# Reading a nanobody interface with gluconokinase

The starting design is a nanobody (VHH) that rests all three CDR loops against a gluconokinase from Bacteroidota.

Target sequence: MVENENIIIVMGVSGSGKSTIAKALSKKLGYQFIEGDEFHTKSSINKMKNGIPLNDKDRIPWLKDLSKILFKFKSNGAVLACSALKESYRKILSKNVPANNLIWIYLKCSIKVLERRINRRHHFMPLSLLKSQVNTLEEPKYAVYIKDSLTIKEKIEEILKRIYE

Starting design: QVQLVESGGGLVQPGGSLRLSCAASGSISDFNKVGWYRQAPGEQRESVASMRREIRPKYADSVKGRFTISRDNAKNTVALQMNSLKPEDTAVYYCHALRLPNLEEYDYWGQGTQVTVSS

Predicted structure:
């Protein structure tokens, strides 16, 4: 008998800690870690570097590629770090994942915290792109919300508690 | 390259106990999941017990409360303690390990060890 594992999507705006949390969570679970930003086209990477927000034409192929990867790992589990800011994007990502095996983790941060985190990084993500992402975000009421005040360890513990309790 | 070798099978009376052991030639800390499967004659291979790195073990309903999986990373072994054995537990038991490197899936299997629970 083949059982599906969970597909966990850690979402939020840039600077919310998606990749850090998703990587740590995947190690604890023995799941595949997937960095969503690694699957953007060269064109989209260049737009983001120049402070140009991506549009839906840019995002749809990217989201479809990620959806195929999630499908590949539905039996063995995966943790994806992906902004997934709109409901339409989340529907594309989750198209082939059974709802009972799909877990959304939303890392919610105040804009002040996000600005501090971006300013401390050596990645360039202009504040204009942060504002664009915040304006695009449609908060998913069904997700597990994780407080920005928690440490990384506490965030992982809270996520695991909510998944398995 | 990675070899899994089972031991500890045999014949036991109903209600008895056996402990299976699986030795890995590589480091078991590199595997995303380790576990035990079983296959009775004429049936499909089924998962019995598994553990992912730092998560509570998962068990088939038919063995829950009777079987315990454990691992020893220092000795590179995975064990299955089987208590209160029943005739329906009779099967070949296989050690299994899973690696998920670079978005690929690699399954490793032992050759199996027979467990027979005979009235």
């Amino acid at each position: 008998m083949v059982e599906n594992e969970n597909i966990i999507i850690v979402m939020g705006v840039s600077g919310s800690g998606k990749s850090t949390i998703a990587k740590a969570l995947s190690k604890k679970l023995g799941y595949q870690f997937i960095e969503g930003d690694e699957f953007h086209t060269k064109s989209s990477i260049n737009k983001m570097k120049n402070g140009i927000p991506l549009n839906d034409k840019d995002r749809i192929p990217w989201l479809k590629d990620l959806s195929k990867i999630l499908f590949k790992f539905k039996s063995n589990g995966a943790v994806l770090a992906c902004s997934a800011l709109k409901e339409s994007y989340r529907k594309i990502l989750s198209k082939n994942v059974p709802a009972n095996n799909l877990i959304w983790i939303y890392l919610k941060c105040s804009i002040k915290v996000l600005e501090r985190r971006i300013n401390r990084r050596h990645h360039f993500m202009p504040l204009s792109l942060l504002k664009s992402q915040v304006n695009t975000l449609e908060e998913p009421k069904y997700a597990v919300y994780i407080k920005d005040s928690l440490t990384i360890k506490e965030k992982i513990e809270e996520i695991l508690k909510r998944i398995y309790e | 390259q990675v070899q899994l070798v089972e031991s500890g099978g045999g014949l036991v009376q109903p209600g008895g106990s056996l402990r299976l052991s699986c030795a890995a030639s590589g480091s078991i800390s590199d595997f995303n999941k380790v576990g035990w499967y079983r296959q009775a004659p004429g049936e499909q291979r089924e998962s019995v017990a598994s553990m992912r790195r730092e998560i509570r073990p998962k068990y088939a309903d038919s063995v829950k409360g009777r079987f315990t999986i454990s691992r020893d990373n220092a000795k590179n072994t995975v064990a299955l303690q089987m208590n209160s054995l029943k005739p329906e537990d009779t099967a070949v038991y296989y050690c299994h390990a899973l690696r998920l490197p670079n978005l690929e899936e690699y399954d490793y299997w032992g050759q199996g060890t027979q467990v027979t629970v005979s009235s």

Nothing here is measured: structures and outcomes alike are computed predictions. Numbering runs sequentially along each chain, without an antibody scheme.

In CDR1, Asn32 hydrogen-bonds to the backbone of target Gly30. In CDR2, Arg52 and Glu54 form salt bridges with target Glu5 and Lys28 respectively, while Ile55 lies against target Leu29 and Tyr164. In CDR3, Leu100, Leu103 and Glu105 gather around target Phe73. Each variant is compared with the template, meaning the best design so far.

## R52N/E105Q

Is this binder improved by R52N/E105Q?

Result: It appears so; predicted binding improves. The shorter Asn52 gives up arginine's salt bridge to target Glu5 and hydrogen-bonds to the target's Leu29 backbone, while binder Lys33 takes over the pairing with Glu5. Gln105 keeps the hydrogen bond to target Asn76 but leaves Phe73. Neither swap can be credited alone, and both enter the template.

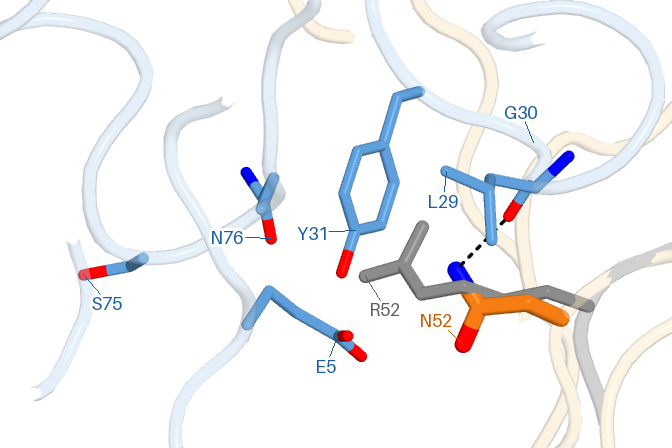
R52N near target Glu5, Leu29, Gly30 and Asn76, with the old side chain gray, the new one orange and target residues blue. Each close-up shows one of several predicted models, with close polar atoms joined by dashes; some don't hold up in repeat predictions, and the text doesn't count them.

## N52G/P57I

Does N52G/P57I lose or gain affinity relative to the template?

Result: It loses a great deal of predicted affinity. Glycine removes the side chain that meets target Leu29, and isoleucine replaces a proline with no stable target contact. The variant cannot be placed reliably on the target, so the cause stays unclear.

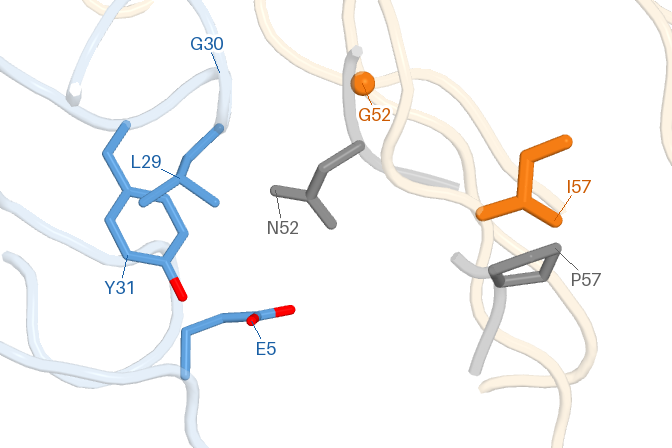
N52G/P57I near target Glu5, Leu29, Gly30 and Tyr31.

## R53G/P57I

What is the verdict on R53G/P57I?

Result: Beneficial, as modelled. Arg53 leans on target Gly30, whereas Gly53 only skims the stretch from Lys27 to Gly30. Binder position 57 still has no lasting contact.

New backbone hydrogen bonds join binder Glu54 to target Lys27 and binder Ile55 to target Lys28. In exchange, binder Lys33 loses its salt bridge, Asn52 its bond to target Leu29, and Ile55 its contact with target Tyr164. A more flexible CDR2 may fit the target's backbone better. Both swaps join the template.

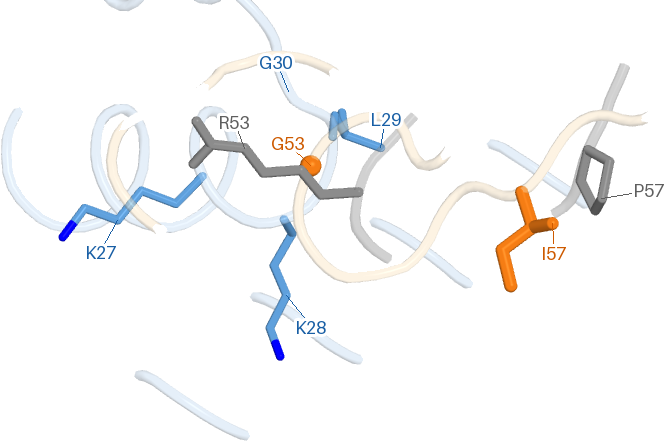
R53G/P57I beside target Lys27, Lys28, Leu29 and Gly30.

## G53V/I55Y

If G53V/I55Y were made, would binding suffer?

Result: Yes, predicted binding would suffer badly, and no dependable bound arrangement emerges. Valine adds a branched side chain where Gly53 passes close to the target, and tyrosine enlarges a residue that fits against target Lys28 and Leu160. Crowding at either position is plausible.

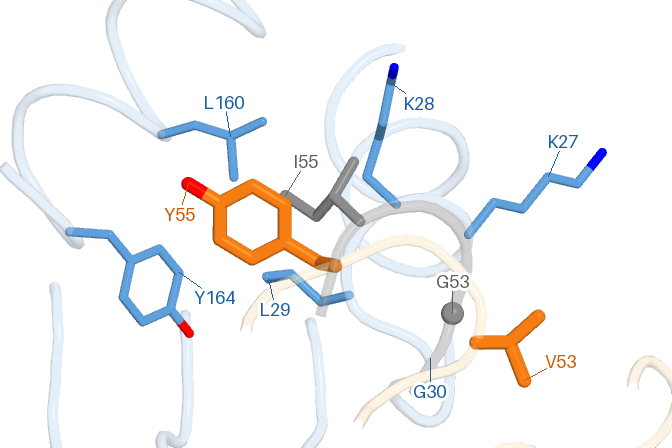
G53V/I55Y with target Lys28, Gly30, Leu160 and Tyr164.

## N32H/L103M

Does N32H/L103M improve complementarity at the interface?

Result: No, modelled binding worsens. Binder His32 touches target Gly30 and Tyr31 but lacks asparagine's hydrogen bonds to their backbone. Met103 keeps most of leucine's contacts, trading target Phe39 for Ile34. Either loss could account for the decline.

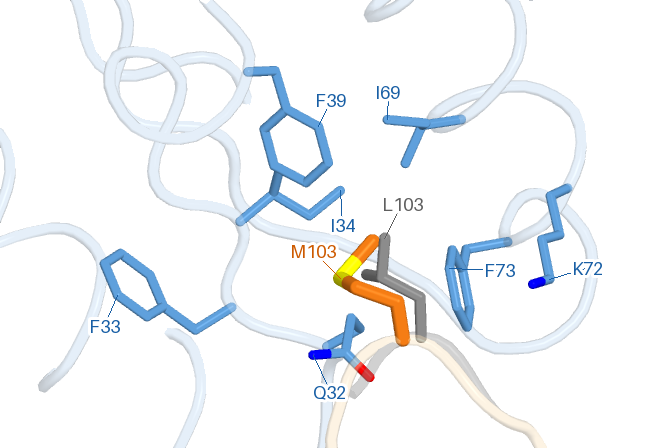
L103M among target Gln32, Ile34, Phe39, Ile69 and Phe73.

## N32Q/L103I

Up, down or flat: how does N32Q/L103I affect binding?

Result: Down, in the prediction. Glutamine is only one carbon longer than asparagine, yet the hydrogen bonds to target Gly30 and Tyr31 disappear, suggesting that they need an exact reach. Ile103 keeps the hydrophobic contacts but loses target Gln32, and binder Leu100 slips off target Asn76.

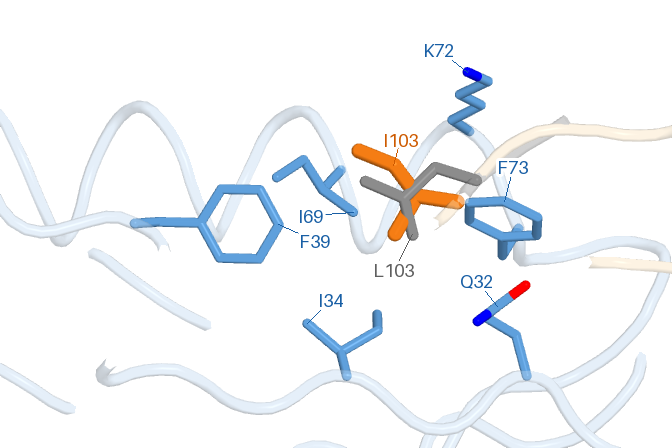
L103I with target Gln32, Phe39, Ile69 and Phe73.

## E54R/Q105E

Is the binder improved by E54R/Q105E?

Result: It appears not; computed binding weakens. Arg54 retains the backbone bond to target Lys28 but loses glutamate's salt bridge there, along with the contacts to Lys27. Glu105 still bonds to target Asn76 and regains Phe73. A positive charge beside the target's lysines seems the likelier cause, though the swaps are not tested separately.

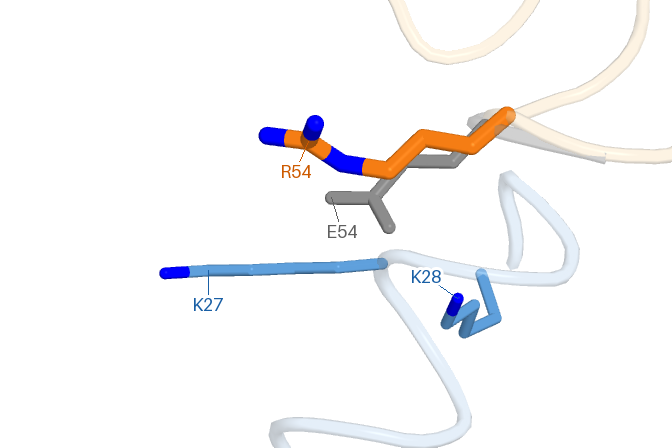
E54R beside target Lys27 and Lys28.

## E54Y/I55D

Does E54Y/I55D gain or lose affinity against the template?

Result: It loses heavily in predicted affinity, and its position on the target becomes uncertain. Tyrosine cannot replace Glu54's salt bridge to target Lys28. Aspartate puts a charge where Ile55 meets target Leu160, which probably suits that nonpolar surface poorly.

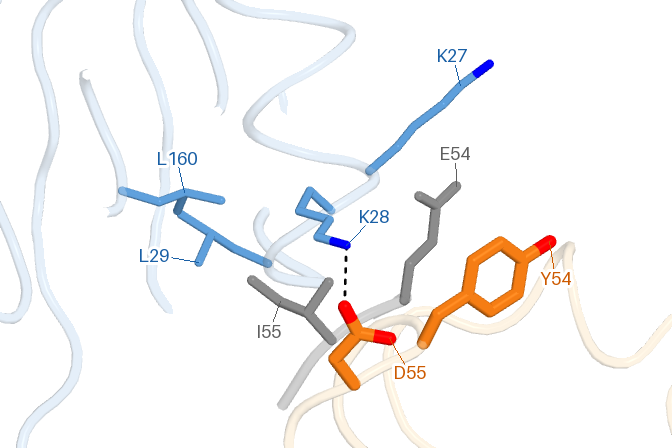
E54Y/I55D near target Lys27, Lys28, Leu29 and Leu160.

## R56W/L103R

What is the verdict on R56W/L103R?

Result: Strongly detrimental in the prediction, with no trustworthy placement to inspect. Tryptophan removes the charge that pairs binder Arg56 with target Glu5. Arginine brings a charge to the spot where Leu103 nestles among target Phe39, Ile69 and Phe73. Both changes could be costly.

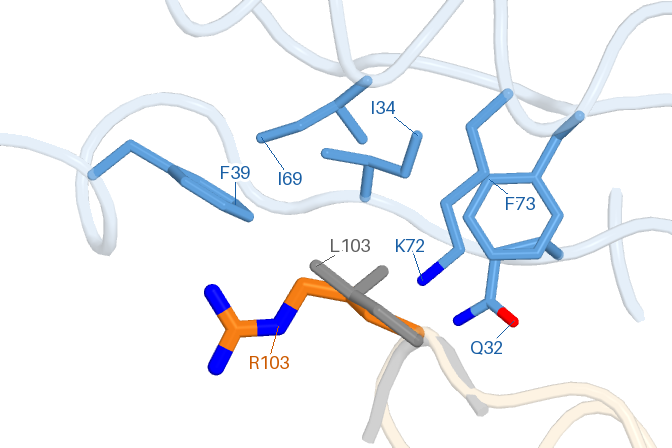
L103R with target Phe39, Ile69, Lys72 and Phe73.

## N32K/L103Y

Would binding suffer if N32K/L103Y were made?

Result: Yes, it is expected to suffer. Binder Lys32 touches target Gly30 without asparagine's hydrogen bonds. Tyr103 exchanges target Ile69 for Ile34 and adds a hydrogen bond to Glu38, but these new contacts apparently do not make up for those lost.

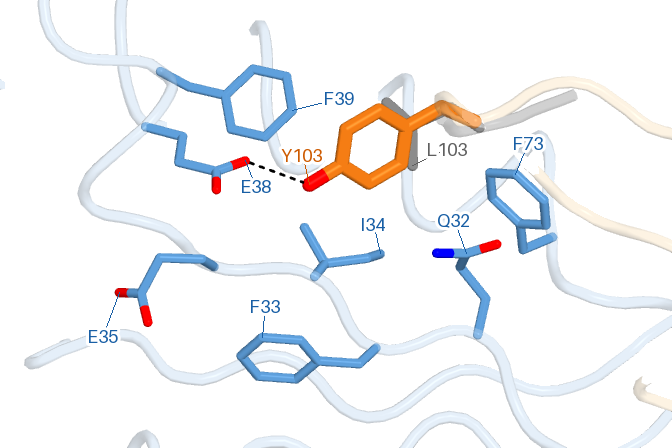
L103Y among target Ile34, Glu38, Phe39 and Phe73.

## G53D/I55L

Does G53D/I55L make the interface more complementary?

Result: No, predicted binding is far worse, and the binder finds no convincing position. Leucine preserves the hydrophobic character that Ile55 offers target Lys28 and Leu160, though with a different shape. Aspartate adds bulk and charge at binder position 53, so losing glycine is the stronger suspect.

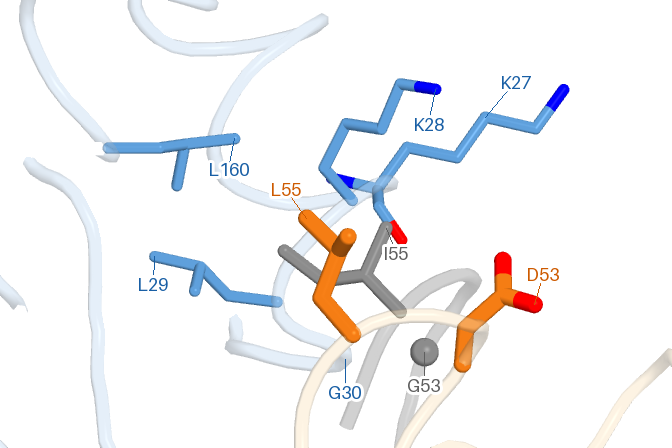
G53D/I55L near target Lys27, Lys28, Gly30 and Leu160.

## R56V/L103H

Does binding go up, go down or stay flat with R56V/L103H?

Result: Roughly flat, as computed. Val56 stays against target Leu29 but drops the salt bridge to Glu5. His103 keeps target Phe39 and Phe73, trades Ile69 for Ile34, and hydrogen-bonds to the target's Gln32. The swaps may offset each other, or both may be mild. The template is unchanged.

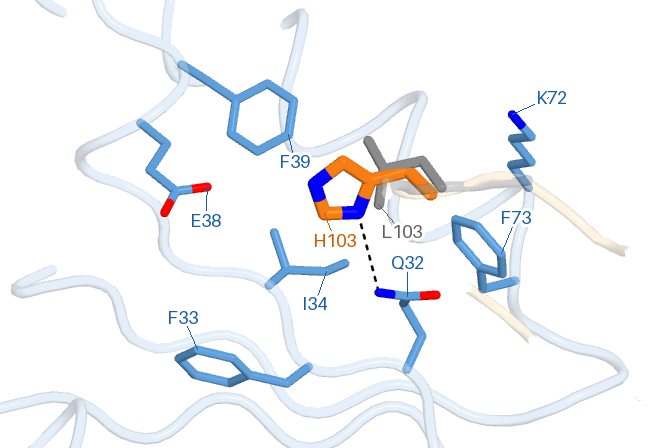
L103H with target Gln32, Ile34, Phe39 and Phe73.

## L98S/L103I

Is the binder improved by L98S/L103I?

Result: It appears not; predicted binding falls steeply. Leu98 only grazes target Asn76, and Ser98 makes no lasting contact. Ile103 loses target Gln32 and Ile69, binder Leu100 leaves target Asn76, and binder Glu54 leaves target Lys27. The drop exceeds that of N32Q/L103I, suggesting that Leu98 may support the shape of CDR3.

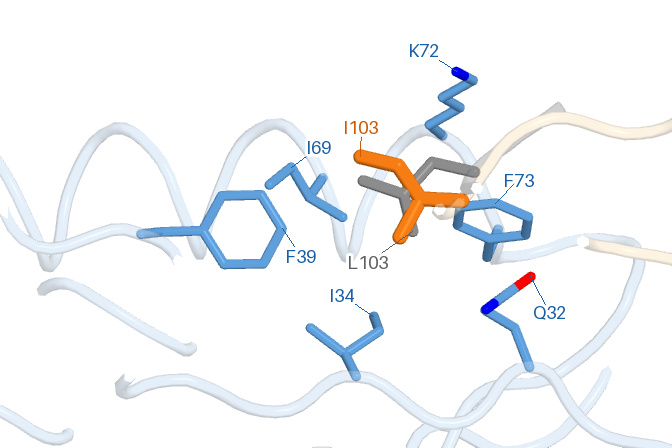
L103I near target Gln32, Phe39, Ile69 and Phe73.

## N52D/G53A

Is affinity lost or gained with N52D/G53A?

Result: Much predicted affinity is lost, and no binding arrangement is well supported. Binder Asn52 and Gly53 only brush the target around Lys28 to Gly30, so direct contacts explain little. The loop may need glycine's backbone freedom, or Asp52 may be repelled by target Glu5.

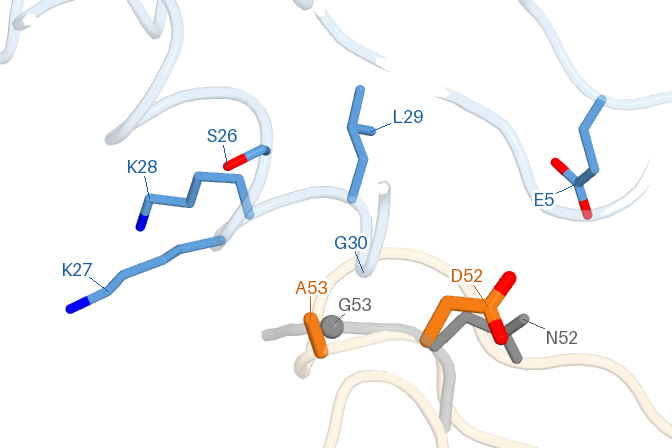
N52D/G53A laid onto the template's pose, near target Glu5 and Lys27 to Gly30.

## F31M/N52G

What is the verdict on F31M/N52G?

Result: Beneficial, according to the prediction. Binder position 31 has no persistent target contact before or after, and Gly52, like asparagine, touches only lightly. Binder Arg56 shifts its packing from target Leu29 to Glu5, while binder Glu54 lets go of target Lys27. These contacts do not clearly explain the gain.

N52G fares very badly in the earlier variant that still has Arg53, so its effect may depend on its neighbours. Both swaps enter the template.

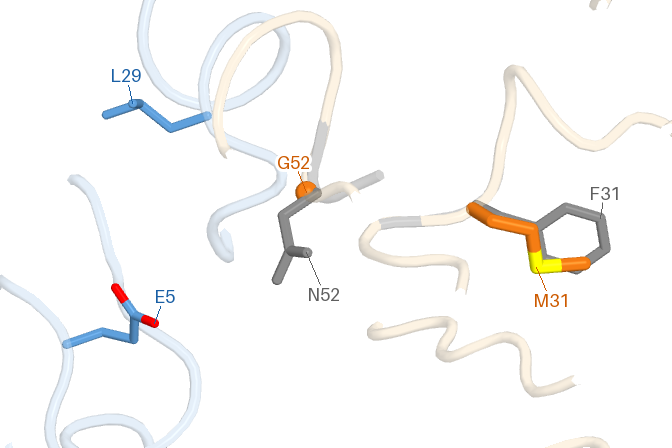
F31M/N52G with target Glu5 and Leu29.

## G52Y/L100N

If G52Y/L100N were made, would binding suffer?

Result: Yes, modelled binding would suffer greatly. Leu100 lies against target Gln32, Phe73 and Asn76, with a backbone hydrogen bond to Gln32. Asn100 keeps only a faint touch on that glutamine. Tyr52 adds little direct contact, although neighbouring Glu54 regains target Lys27 and Arg56 shifts back toward target Leu29. Losing leucine's nonpolar packing is the likelier explanation.

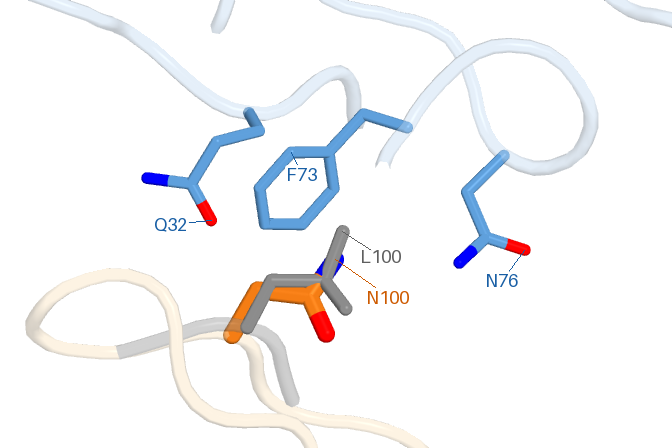
L100N beside target Gln32, Phe73 and Asn76.

## G53D/E54Y

Does G53D/E54Y improve the fit to the target?

Result: No, predicted binding worsens sharply, leaving no reliable picture of the complex. The binder gives up both Gly53's flexibility and the charge that pairs Glu54 with target Lys28. Either could unsettle CDR2.

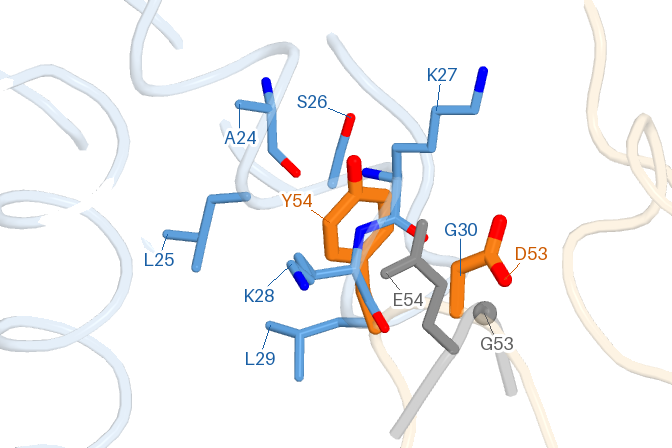
G53D/E54Y laid onto the template's pose, near target Lys27, Lys28, Leu29 and Gly30.

## The final design: F31M/R52G/R53G/P57I/E105Q

The best design overall is the template that results from F31M/N52G.

Final sequence: QVQLVESGGGLVQPGGSLRLSCAASGSISDMNKVGWYRQAPGEQRESVASMGGEIRIKYADSVKGRFTISRDNAKNTVALQMNSLKPEDTAVYYCHALRLPNLEQYDYWGQGTQVTVSS

It is predicted to bind far better than the starting design, with moderate confidence in the modelled interface.

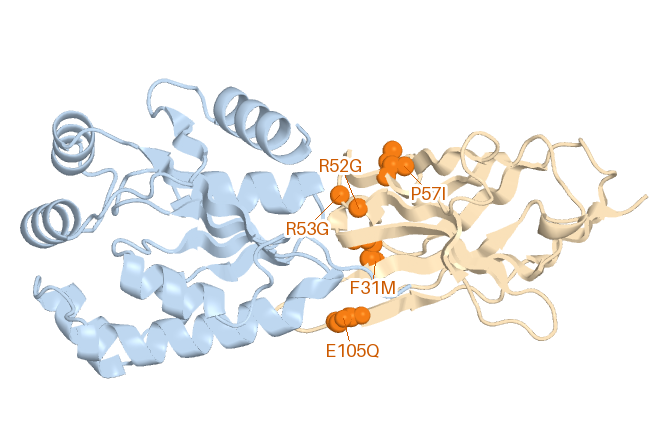
The whole final complex, with the target pale blue, the binder pale orange and side chains that differ from the start as orange spheres.

## What this target wants from a binder

The predictions favor nonpolar CDR3 side chains against the target's Phe73 patch, supplied by Leu100 and Leu103. Histidine at 103 is tolerated alongside R56V. Leu98 appears worth keeping despite its slight contact, and Gln105 provides a hydrogen bond to target Asn76.

Along target Lys28 to Tyr31, they favor hydrogen bonds to the backbone. Binder Asn32 makes bonds there that histidine, glutamine and lysine do not. Glycines at binder positions 52 and 53 may help Glu54 and Ile55 pair with the target's main chain. Position 54 does best with an acid facing target Lys28, and 55 with isoleucine against target Leu29 and Leu160. Nearby, the binder's basic Arg56 and Lys58 pair with target Glu5, and Lys58 also reaches Glu3.

The predictions argue against replacing the binder's Gly53 or Asn32, removing the negative charge at 54, placing a charge at 55 or 103, and putting small polar residues at 98 or 100. Because every variant combines two swaps, these preferences for individual positions remain inferences.